# Design review: an antibody Fv against a bacterial DUF3310 protein

The target is a bacterial DUF3310 domain-containing protein, or possibly one domain of it.

Target sequence: MNDKNETTNPEYYRKWNIEPAVYIMENGLEFWRGNIIKYASRAGYKLYEGNDYFESEIKDLRKLIEYAEMRIEQIDFADNDGK

Starting Fv: VH: QVQLQQSGAELVKPGASVKLSCKASGYTFTFYDMYWVKQRPGQGLEWIGEIDPNDGDTNFNEKFKSKATLTVDKSSSTAYMQLSSLTSEDSAVYYCTREGSVEYWGQGTLVTVSA VL: DIQMTQSPASLSVSVGETVTITCRASENIDDRLAWYQQKQGKSPQLLVYAASNLADGVPSRFSGSGSGTQYSLKINSLQSEDFGSYYCQHYFELPYTFGGGTKLEIK

The predicted pose of the binder on its target:
């Protein structure tokens, strides 16, 4: 049957029983951790100008990757600083 | 409680620019997109564009891409829209709106372009 | 751009009547449709999202329905505070466009 209808079904609204921003704020998550959750939660649901849904999902996935890499770099810097 | 407080009415000349502000409070500014809507008197609503306050990334209605510039100041939790090369067609009420499971609207800013 | 054709443009009705406003999209919007109410001198307020889900605090006399390209907002037993303008909006693809509006006036 038509996969497109299932992927755009309003069911994804129900998967967000707790809004990501509320979860992030109420747990006091760090900047990097909060942004990873923000963009992971949004990936595939926000369109970007000139992009289809798949391209837009990739864009938000790339944003979350940047925050993960930022944290890794912070760990690497701290290791070097401690020598 | 979420609030979006918009700047006061503007009376401006054709060809000038104006910068409208929308100050957010009651939530973490960088976690929700902000979008802008135009309403001309006696006419419907037009979606202008949106901005992610975390990194400043924007999406525009093509119609407004050369007219409007969206920016944010994270330190003051304020979104801005600058309208350039104003004409009488830009006379309208402009709303800021925070997207989310609950949607919040500012009170609107009236812009009047008068020669 | 997806065009949203809203009808009627205006209605003159009495308190207690049932009203139906329709919105037709020029192409399938897959239930990515919102309804807004705007009272005189106020900002728009969300009534319905995802075609049929009531926003928080919206009275149960409001209901949304439809699918594909054809959607409706129904107001059962109209109250005096319900008059104003109503707009549909799709959010299926950019740009998100609004219908032309329906002005609901007391007869």
């Amino acid at each position: 049957m038509n996969d497109k209808n299932e992927t755009t079904n309003p069911e994804y609204y129900r998967k967000w029983n707790i809004e990501p921003a509320v979860y992030i704020m109420e747990n006091g998550l760090e900047f990097w951790r909060g942004n990873i959750i923000k963009y992971a939660s949004r990936a595939g649901y926000k369109l970007y100008e000139g992009n289809d849904y798949f391209e837009s999902e990739i864009k938000d996935l790339r944003k979350l990757i940047e925050y993960a890499e930022m944290r890794i770099e912070q760990i690497d810097f701290a290791d070097n600083d401690g020598k | 409680q979420v609030q979006l407080q918009q700047s006061g009415a503007e009376l401006v000349k054709p060809g000038a620019s104006v910068k409208l502000s929308c100050k957010a409070s009651g939530y973490t500014f960088t976690f929700y997109d902000m979008y802008w809507v135009k309403q001309r008197p006696g006419q419907g609503l037009e979606w202008i564009g949106e901005i992610d306050p975390n990194d400043g990334d924007t999406n525009f209605n093509e119609k407004f891409k050369s007219k409007a510039t969206l920016t944010v100041d994270k330190s003051s939790s304020t979104a801005y829209m600058q309208l350039s090369s104003l004409t009488s067609e830009d006379s309208a009420v402009y709303y800021c709106t925070r997207e989310g499971s609950v949607e919040y609207w500012g009170q609107g800013t009236l812009v009047t372009v008068s020669a | 751009d997806i065009q949203m054709t809203q009808s009627p443009a205006s209605l003159s009705v009495s308190v207690g009547e049932t009203v139906t406003i329709t919105c037709r999209a020029s192409e399938n919007i897959d239930d990515r449709l919102a309804w807004y109410q705007q009272k005189q001198g106020k900002s728009p307020q969300l009534l319905v999202y995802a075609a049929s889900n009531l926003a928080d605090g919206v009275p149960s006399r409001f209901s949304g329905s439809g699918s594909g390209t054809q959607y409706s907002l129904k107001i059962n037993s109209l109250q005096s505070e319900d008059f104003g303008s109503y707009y549909c909006q799709h959010y299926f693809e950019l740009p998100y466009t609004f219908g032309g509006g329906t002005k609901l006036e007391i007869k």

Residues are numbered sequentially along each chain, not by an antibody scheme. Every structure and binding outcome here comes from computation, with nothing measured.

The site includes a basic patch of target Lys38, Arg42, Lys46, Lys59 and Lys63, faced by aspartates in heavy-chain CDR-H1 and CDR-H2. CDR-H1 also covers a nonpolar surface formed by target Ala21, Ile24 and Met25. CDR-H2 and light-chain CDR-L3 share the target loop from Leu47 to Glu49.

## Round 1: heavy-chain Tyr35Asp

The call for Tyr35Asp is that predicted binding is up. Neither side chain keeps a steady target contact from this CDR-H1 position. Elsewhere, light-chain Arg32 gains packing and a salt bridge with target Glu11, and light-chain Phe92 meets target Asn5. The benefit appears indirect, and the contacts do not establish its cause. The variant becomes the working design.

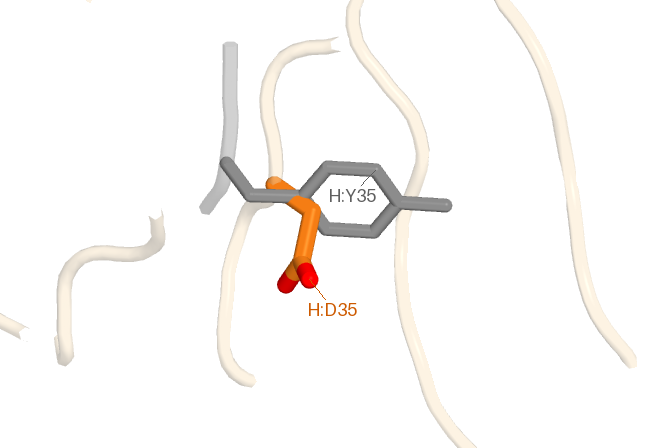
Heavy-chain Tyr35Asp, with the old side chain gray and the new one orange; target residues, blue in close-ups, are too distant to appear here. Only one of the repeated predictions is pictured each time, with dashes for its possible hydrogen bonds; the discussion ignores those that don't recur across predictions.

## Round 2: heavy-chain Asp52Asn

Against the working design, Asp52Asn loses heavily on predicted affinity. In CDR-H2, Asp52 forms salt bridges with target Lys38, Arg42 and Lys63 and a hydrogen bond with Tyr39. The variant cannot be placed reliably on the target, so its contacts are unknown. Asparagine is similar in size but neutral, which points to the missing charge.

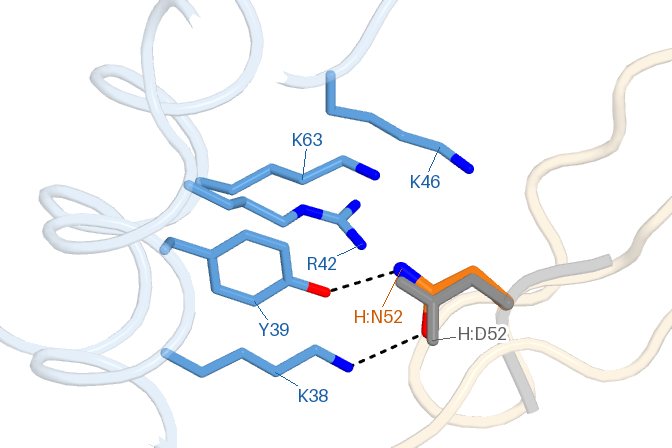
Heavy-chain Asp52Asn with target Lys38, Tyr39, Arg42, Lys46 and Lys63.

## Round 3: heavy-chain Glu103Ser

With Glu103Ser, the binder's modelled hold loosens. This CDR-H3 glutamate forms a salt bridge with target Arg14, which the short, neutral serine only grazes. The light-chain contacts gained in round 1 also disappear, so either loss may contribute.

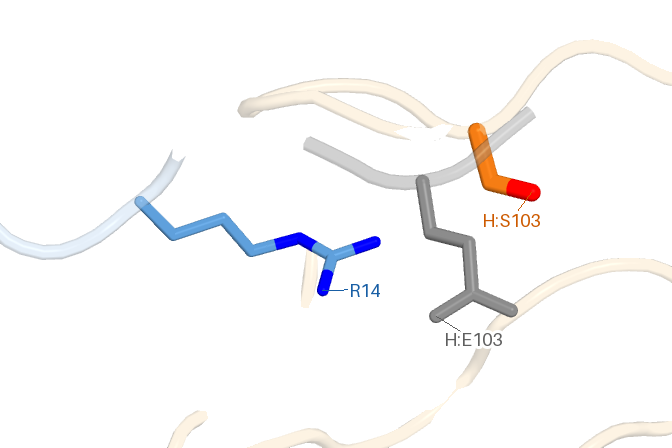
Heavy-chain Glu103Ser beside target Arg14.

## Round 4: heavy-chain Asn54Tyr

For Asn54Tyr, predicted binding is sharply down. From CDR-H2, Asn54 hydrogen-bonds to target Asn35, Tyr39 and Tyr67. Tyrosine lies against target Phe31, Asn35 and Tyr67 but keeps only the bond to Asn35, and light-chain contacts with target Glu11 and Tyr53 are lost. A compact amide that both donates and accepts hydrogen bonds seems to suit this spot better than a bulky ring.

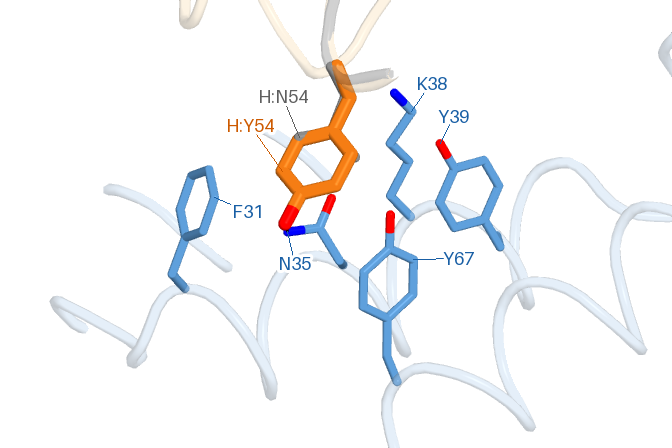
Heavy-chain Asn54Tyr among target Phe31, Asn35, Lys38, Tyr39 and Tyr67.

## Round 5: heavy-chain Asp33Tyr

The Asp33Tyr variant falls far behind the working design on computed affinity. In CDR-H1, Asp33 makes salt bridges with target Arg42 and Lys46, whereas tyrosine merely rests against them. Heavy-chain Glu50 and Glu99 pick up bridges to target Lys46, but these apparently cannot replace a carboxylate at position 33.

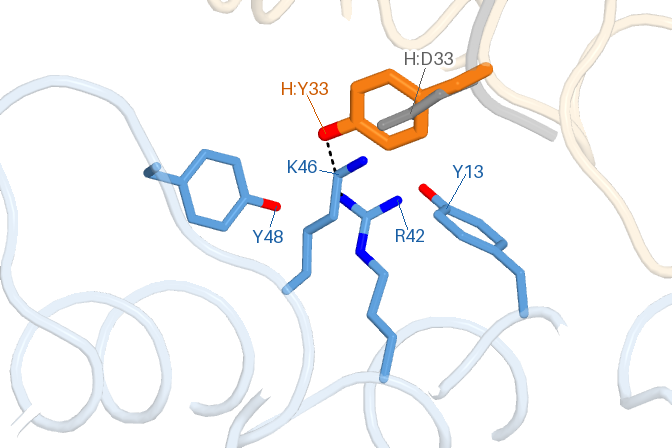
Heavy-chain Asp33Tyr with target Tyr13, Arg42, Lys46 and Tyr48.

## Round 6: heavy-chain Gly100Ser

With Gly100Ser, the predicted hold is essentially unchanged. This CDR-H3 glycine only brushes target Tyr13, Arg14 and Glu19, and serine is similarly marginal against Arg14 and Glu19. The added hydroxyl finds no steady target partner, and glycine stays.

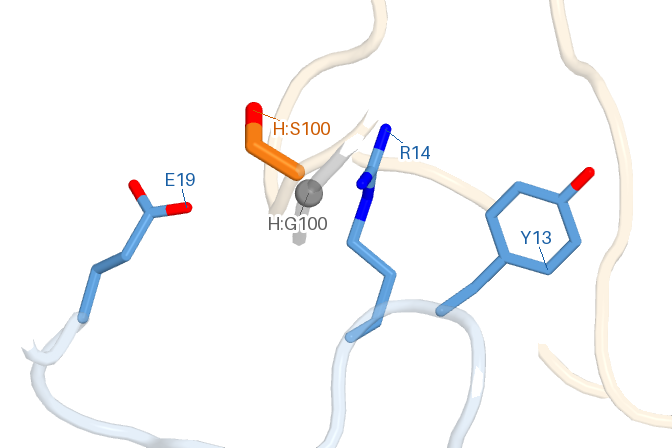
Heavy-chain Gly100Ser near target Tyr13, Arg14 and Glu19.

## Round 7: heavy-chain Asp52Leu

The call for Asp52Leu is a large drop in expected binding. Leucine sits against target Arg42 and Tyr48 but offers none of aspartate's salt bridges or its hydrogen bond. Heavy-chain Asp55 takes over the bond to target Tyr39, and heavy-chain Glu50 pairs with target Lys46. Even so, a nonpolar group among these positive charges is probably costly.

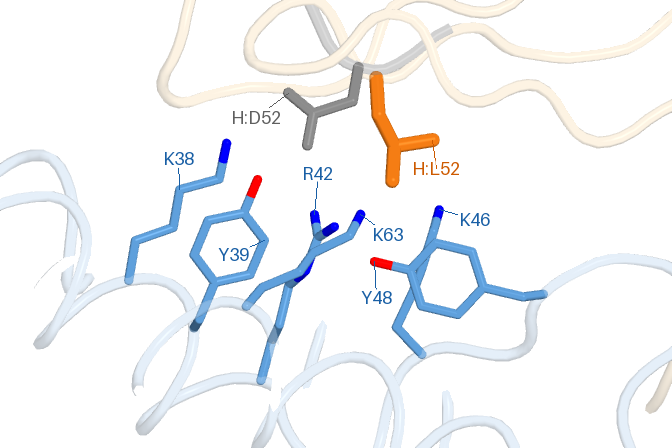
Heavy-chain Asp52Leu with target Lys38, Tyr39, Arg42, Lys46, Tyr48 and Lys63.

## Round 8: heavy-chain Asp52Val

Against the working design, Asp52Val loses by a wide margin on predicted affinity. The short, branched valine makes only glancing contact with the basic patch that aspartate engages. Asparagine, leucine and valine differ in shape and polarity but all lack the negative charge, the likeliest common explanation. Asp52 stays.

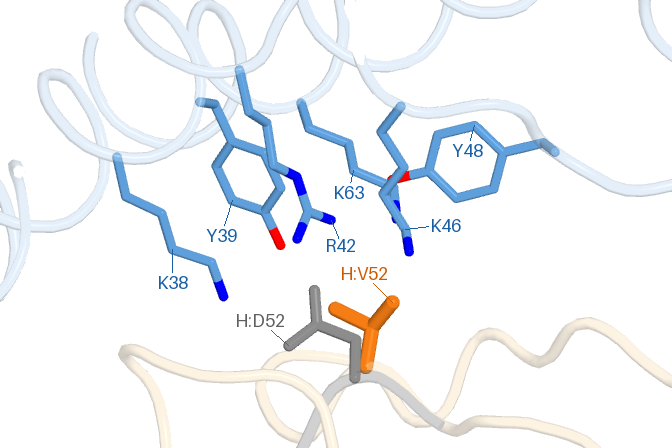
Heavy-chain Asp52Val with target Lys38, Tyr39, Arg42, Lys46, Tyr48 and Lys63.

## Round 9: heavy-chain Phe31Leu

With Phe31Leu, the modelled hold tightens. The CDR-H1 phenylalanine contacts target Ala21 and Ile24, and leucine keeps these while also reaching Met25. Its flexible aliphatic side chain may fit the helix better than a flat ring. The light-chain contacts gained in round 1 vanish despite the improvement, which suggests they are dispensable. The swap joins Tyr35Asp in the working design.

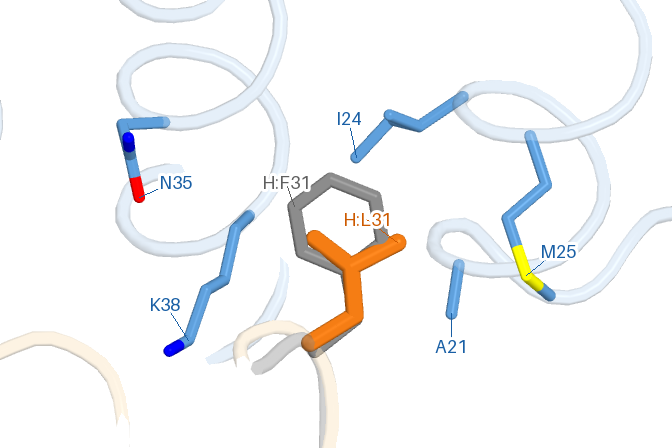
Heavy-chain Phe31Leu with target Ala21, Ile24, Met25, Asn35 and Lys38.

## Round 10: light-chain Tyr49Val

For Tyr49Val, predicted binding is flat. This framework tyrosine leans on target Arg14, while valine touches both Arg14 and Lys15. Target Arg14 gains contacts with heavy-chain Glu103 and light-chain Tyr91, but heavy-chain Ser101 loses hydrogen bonds to target Arg14 and Glu19. The changes plausibly cancel, and the swap is not kept.

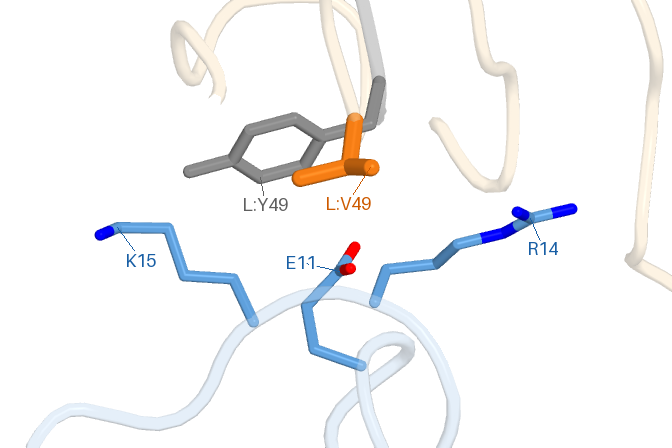
Light-chain Tyr49Val near target Glu11, Arg14 and Lys15.

## Round 11: heavy-chain Leu31Ser

The Leu31Ser variant loses to the working design on computed affinity. Serine retains target Ala21 but gives up Ile24 and Met25, and heavy-chain Thr28 also leaves target Met25. New salt bridges elsewhere do not make up the difference. Together with round 9, this suggests that coverage of the nonpolar patch matters.

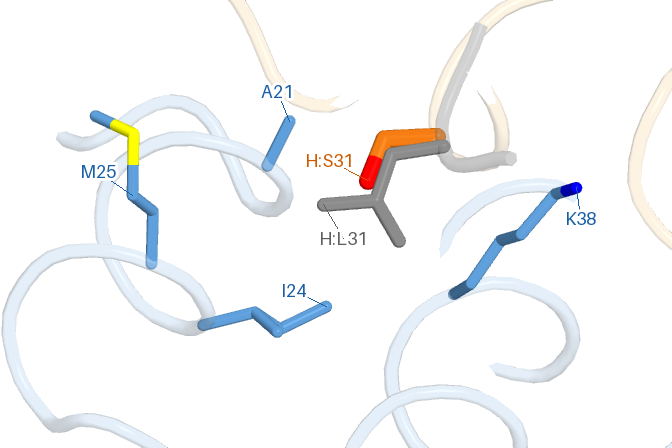
Heavy-chain Leu31Ser with target Ala21, Ile24, Met25 and Lys38.

## Round 12: light-chain Leu94Ala

With Leu94Ala, the hold is predicted to loosen. From CDR-L3, leucine lies along target Leu47, Tyr48 and Glu49, while alanine appears too short for lasting contact. Heavy-chain Glu62 also comes close to target Glu49, which may add repulsion.

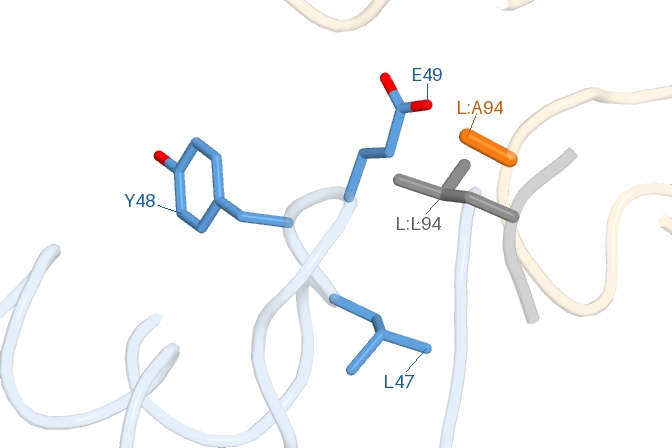
Light-chain Leu94Ala beside target Leu47, Tyr48 and Glu49.

## Round 13: light-chain Tyr91Thr

The call for Tyr91Thr is that expected binding is up. In CDR-L3, threonine preserves tyrosine's hydrogen bond to target Glu11 without the ring's packing. Heavy-chain Asp33 and Ser101 gain hydrogen bonds to target Tyr12 and the Tyr13 backbone, respectively. Heavy-chain Tyr32 trades target Glu19 for Met25, and light-chain Phe92 loses its backbone bond to target Tyr53. The smaller residue may let the whole interface settle differently. The swap enters the working design.

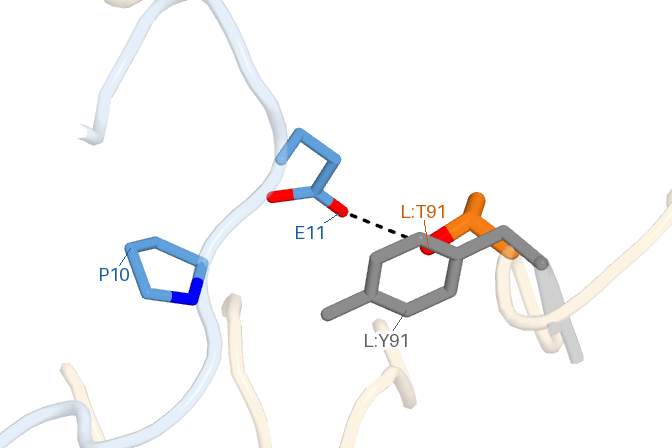
Light-chain Tyr91Thr with target Pro10 and Glu11.

## Round 14: heavy-chain Asp33Lys

Against the working design, Asp33Lys loses badly on predicted affinity. Asp33 now bonds to target Tyr12 as well as bridging Arg42 and Lys46. The lysine variant yields no trustworthy binding arrangement, though repulsion from the basic patch is a reasonable inference. Like tyrosine, lysine also removes the carboxylate.

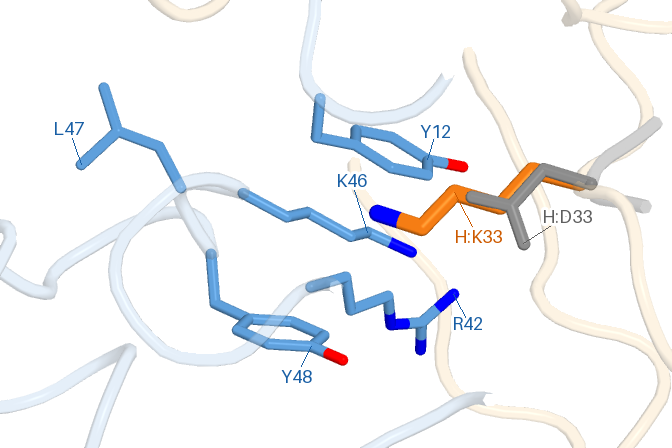
Heavy-chain Asp33Lys, overlaid on the earlier design's pose, with target Tyr12, Arg42, Lys46, Leu47 and Tyr48.

## Round 15: light-chain Arg32Lys

With Arg32Lys, the computed hold stays about the same. The CDR-L1 arginine runs along target Asn9, Pro10 and Glu11. Lysine keeps the Asn9 contact and hydrogen-bonds to the Pro10 backbone. Either long, basic side chain seems adequate, and arginine remains.

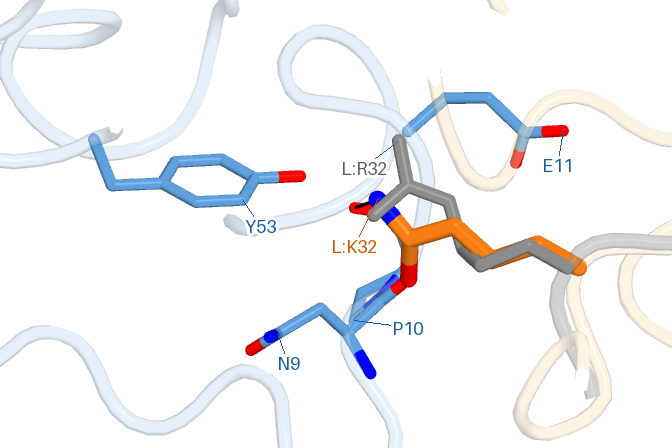
Light-chain Arg32Lys with target Asn9, Pro10, Glu11 and Tyr53.

## Round 16: heavy-chain Asp57Asn

For Asp57Asn, predicted binding is flat. This CDR-H2 position gives up salt bridges with target Lys59 and Lys63 and instead touches Tyr48. Those bridges may be worth little, or gains such as a backbone bond from heavy-chain Gly100 to target Arg14 may offset them. The same swap is very costly at heavy-chain position 52, so a salt bridge alone does not mark a residue as essential. Asp57 stays.

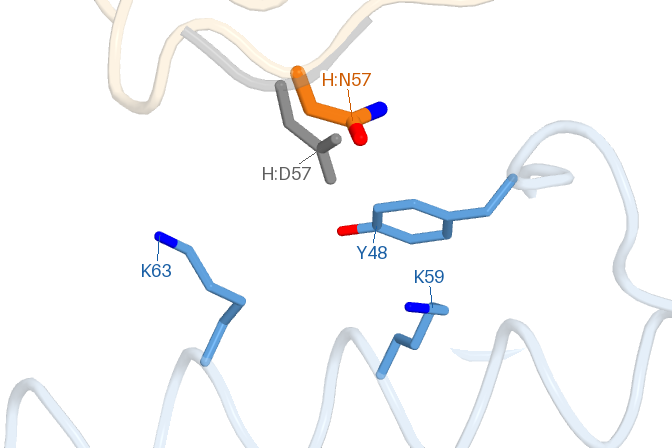
Heavy-chain Asp57Asn with target Tyr48, Lys59 and Lys63.

## Round 17: light-chain Leu94Met

The Leu94Met variant ties with the working design on modelled affinity. Methionine covers target Leu47, Tyr48 and Glu49 just as leucine does. Given the alanine result, nonpolar reach seems more important than exact shape. Leucine is retained.

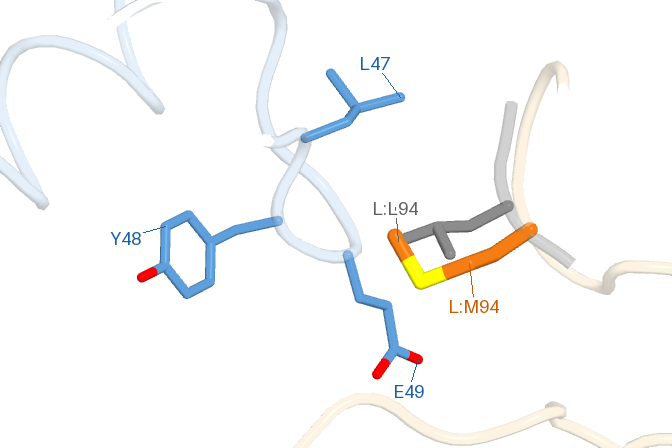
Light-chain Leu94Met beside target Leu47, Tyr48 and Glu49.

## The resulting design

The best design carries heavy-chain Phe31Leu + heavy-chain Tyr35Asp + light-chain Tyr91Thr. It is predicted to bind far better than the starting Fv, and its interface is modelled with confidence.

Final Fv: VH: QVQLQQSGAELVKPGASVKLSCKASGYTFTLYDMDWVKQRPGQGLEWIGEIDPNDGDTNFNEKFKSKATLTVDKSSSTAYMQLSSLTSEDSAVYYCTREGSVEYWGQGTLVTVSA VL: DIQMTQSPASLSVSVGETVTITCRASENIDDRLAWYQQKQGKSPQLLVYAASNLADGVPSRFSGSGSGTQYSLKINSLQSEDFGSYYCQHTFELPYTFGGGTKLEIK

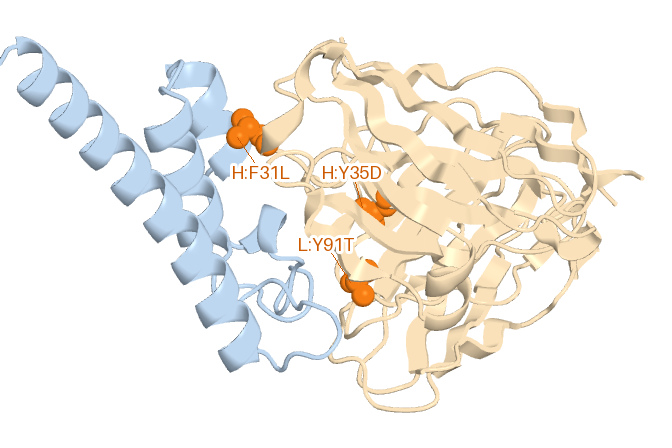
The final complex, with the target pale blue, the binder pale orange and side chains that differ from the start as orange spheres.

## What this target wants

The predictions most strongly favor aspartates at heavy-chain positions 33 and 52, facing target Lys38, Arg42 and Lys46, and a compact hydrogen-bonding asparagine at heavy-chain 54. They also favor nonpolar side chains with enough reach: leucine at heavy-chain 31 for target Ala21, Ile24 and Met25, and leucine or methionine at light-chain 94 for the target's Leu47 to Glu49 loop.

Threonine at light-chain 91 and aspartate at heavy-chain 35 are preferred to tyrosine, probably for indirect reasons. Heavy-chain 57 and 100 and light-chain 32 and 49 each tolerate the one swap tried.

The predictions argue against neutralizing heavy-chain Asp33, Asp52 or Glu103, reversing the charge at heavy-chain 33, placing a bulky ring at heavy-chain 54, or cutting heavy-chain 31 or light-chain 94 down to a small side chain.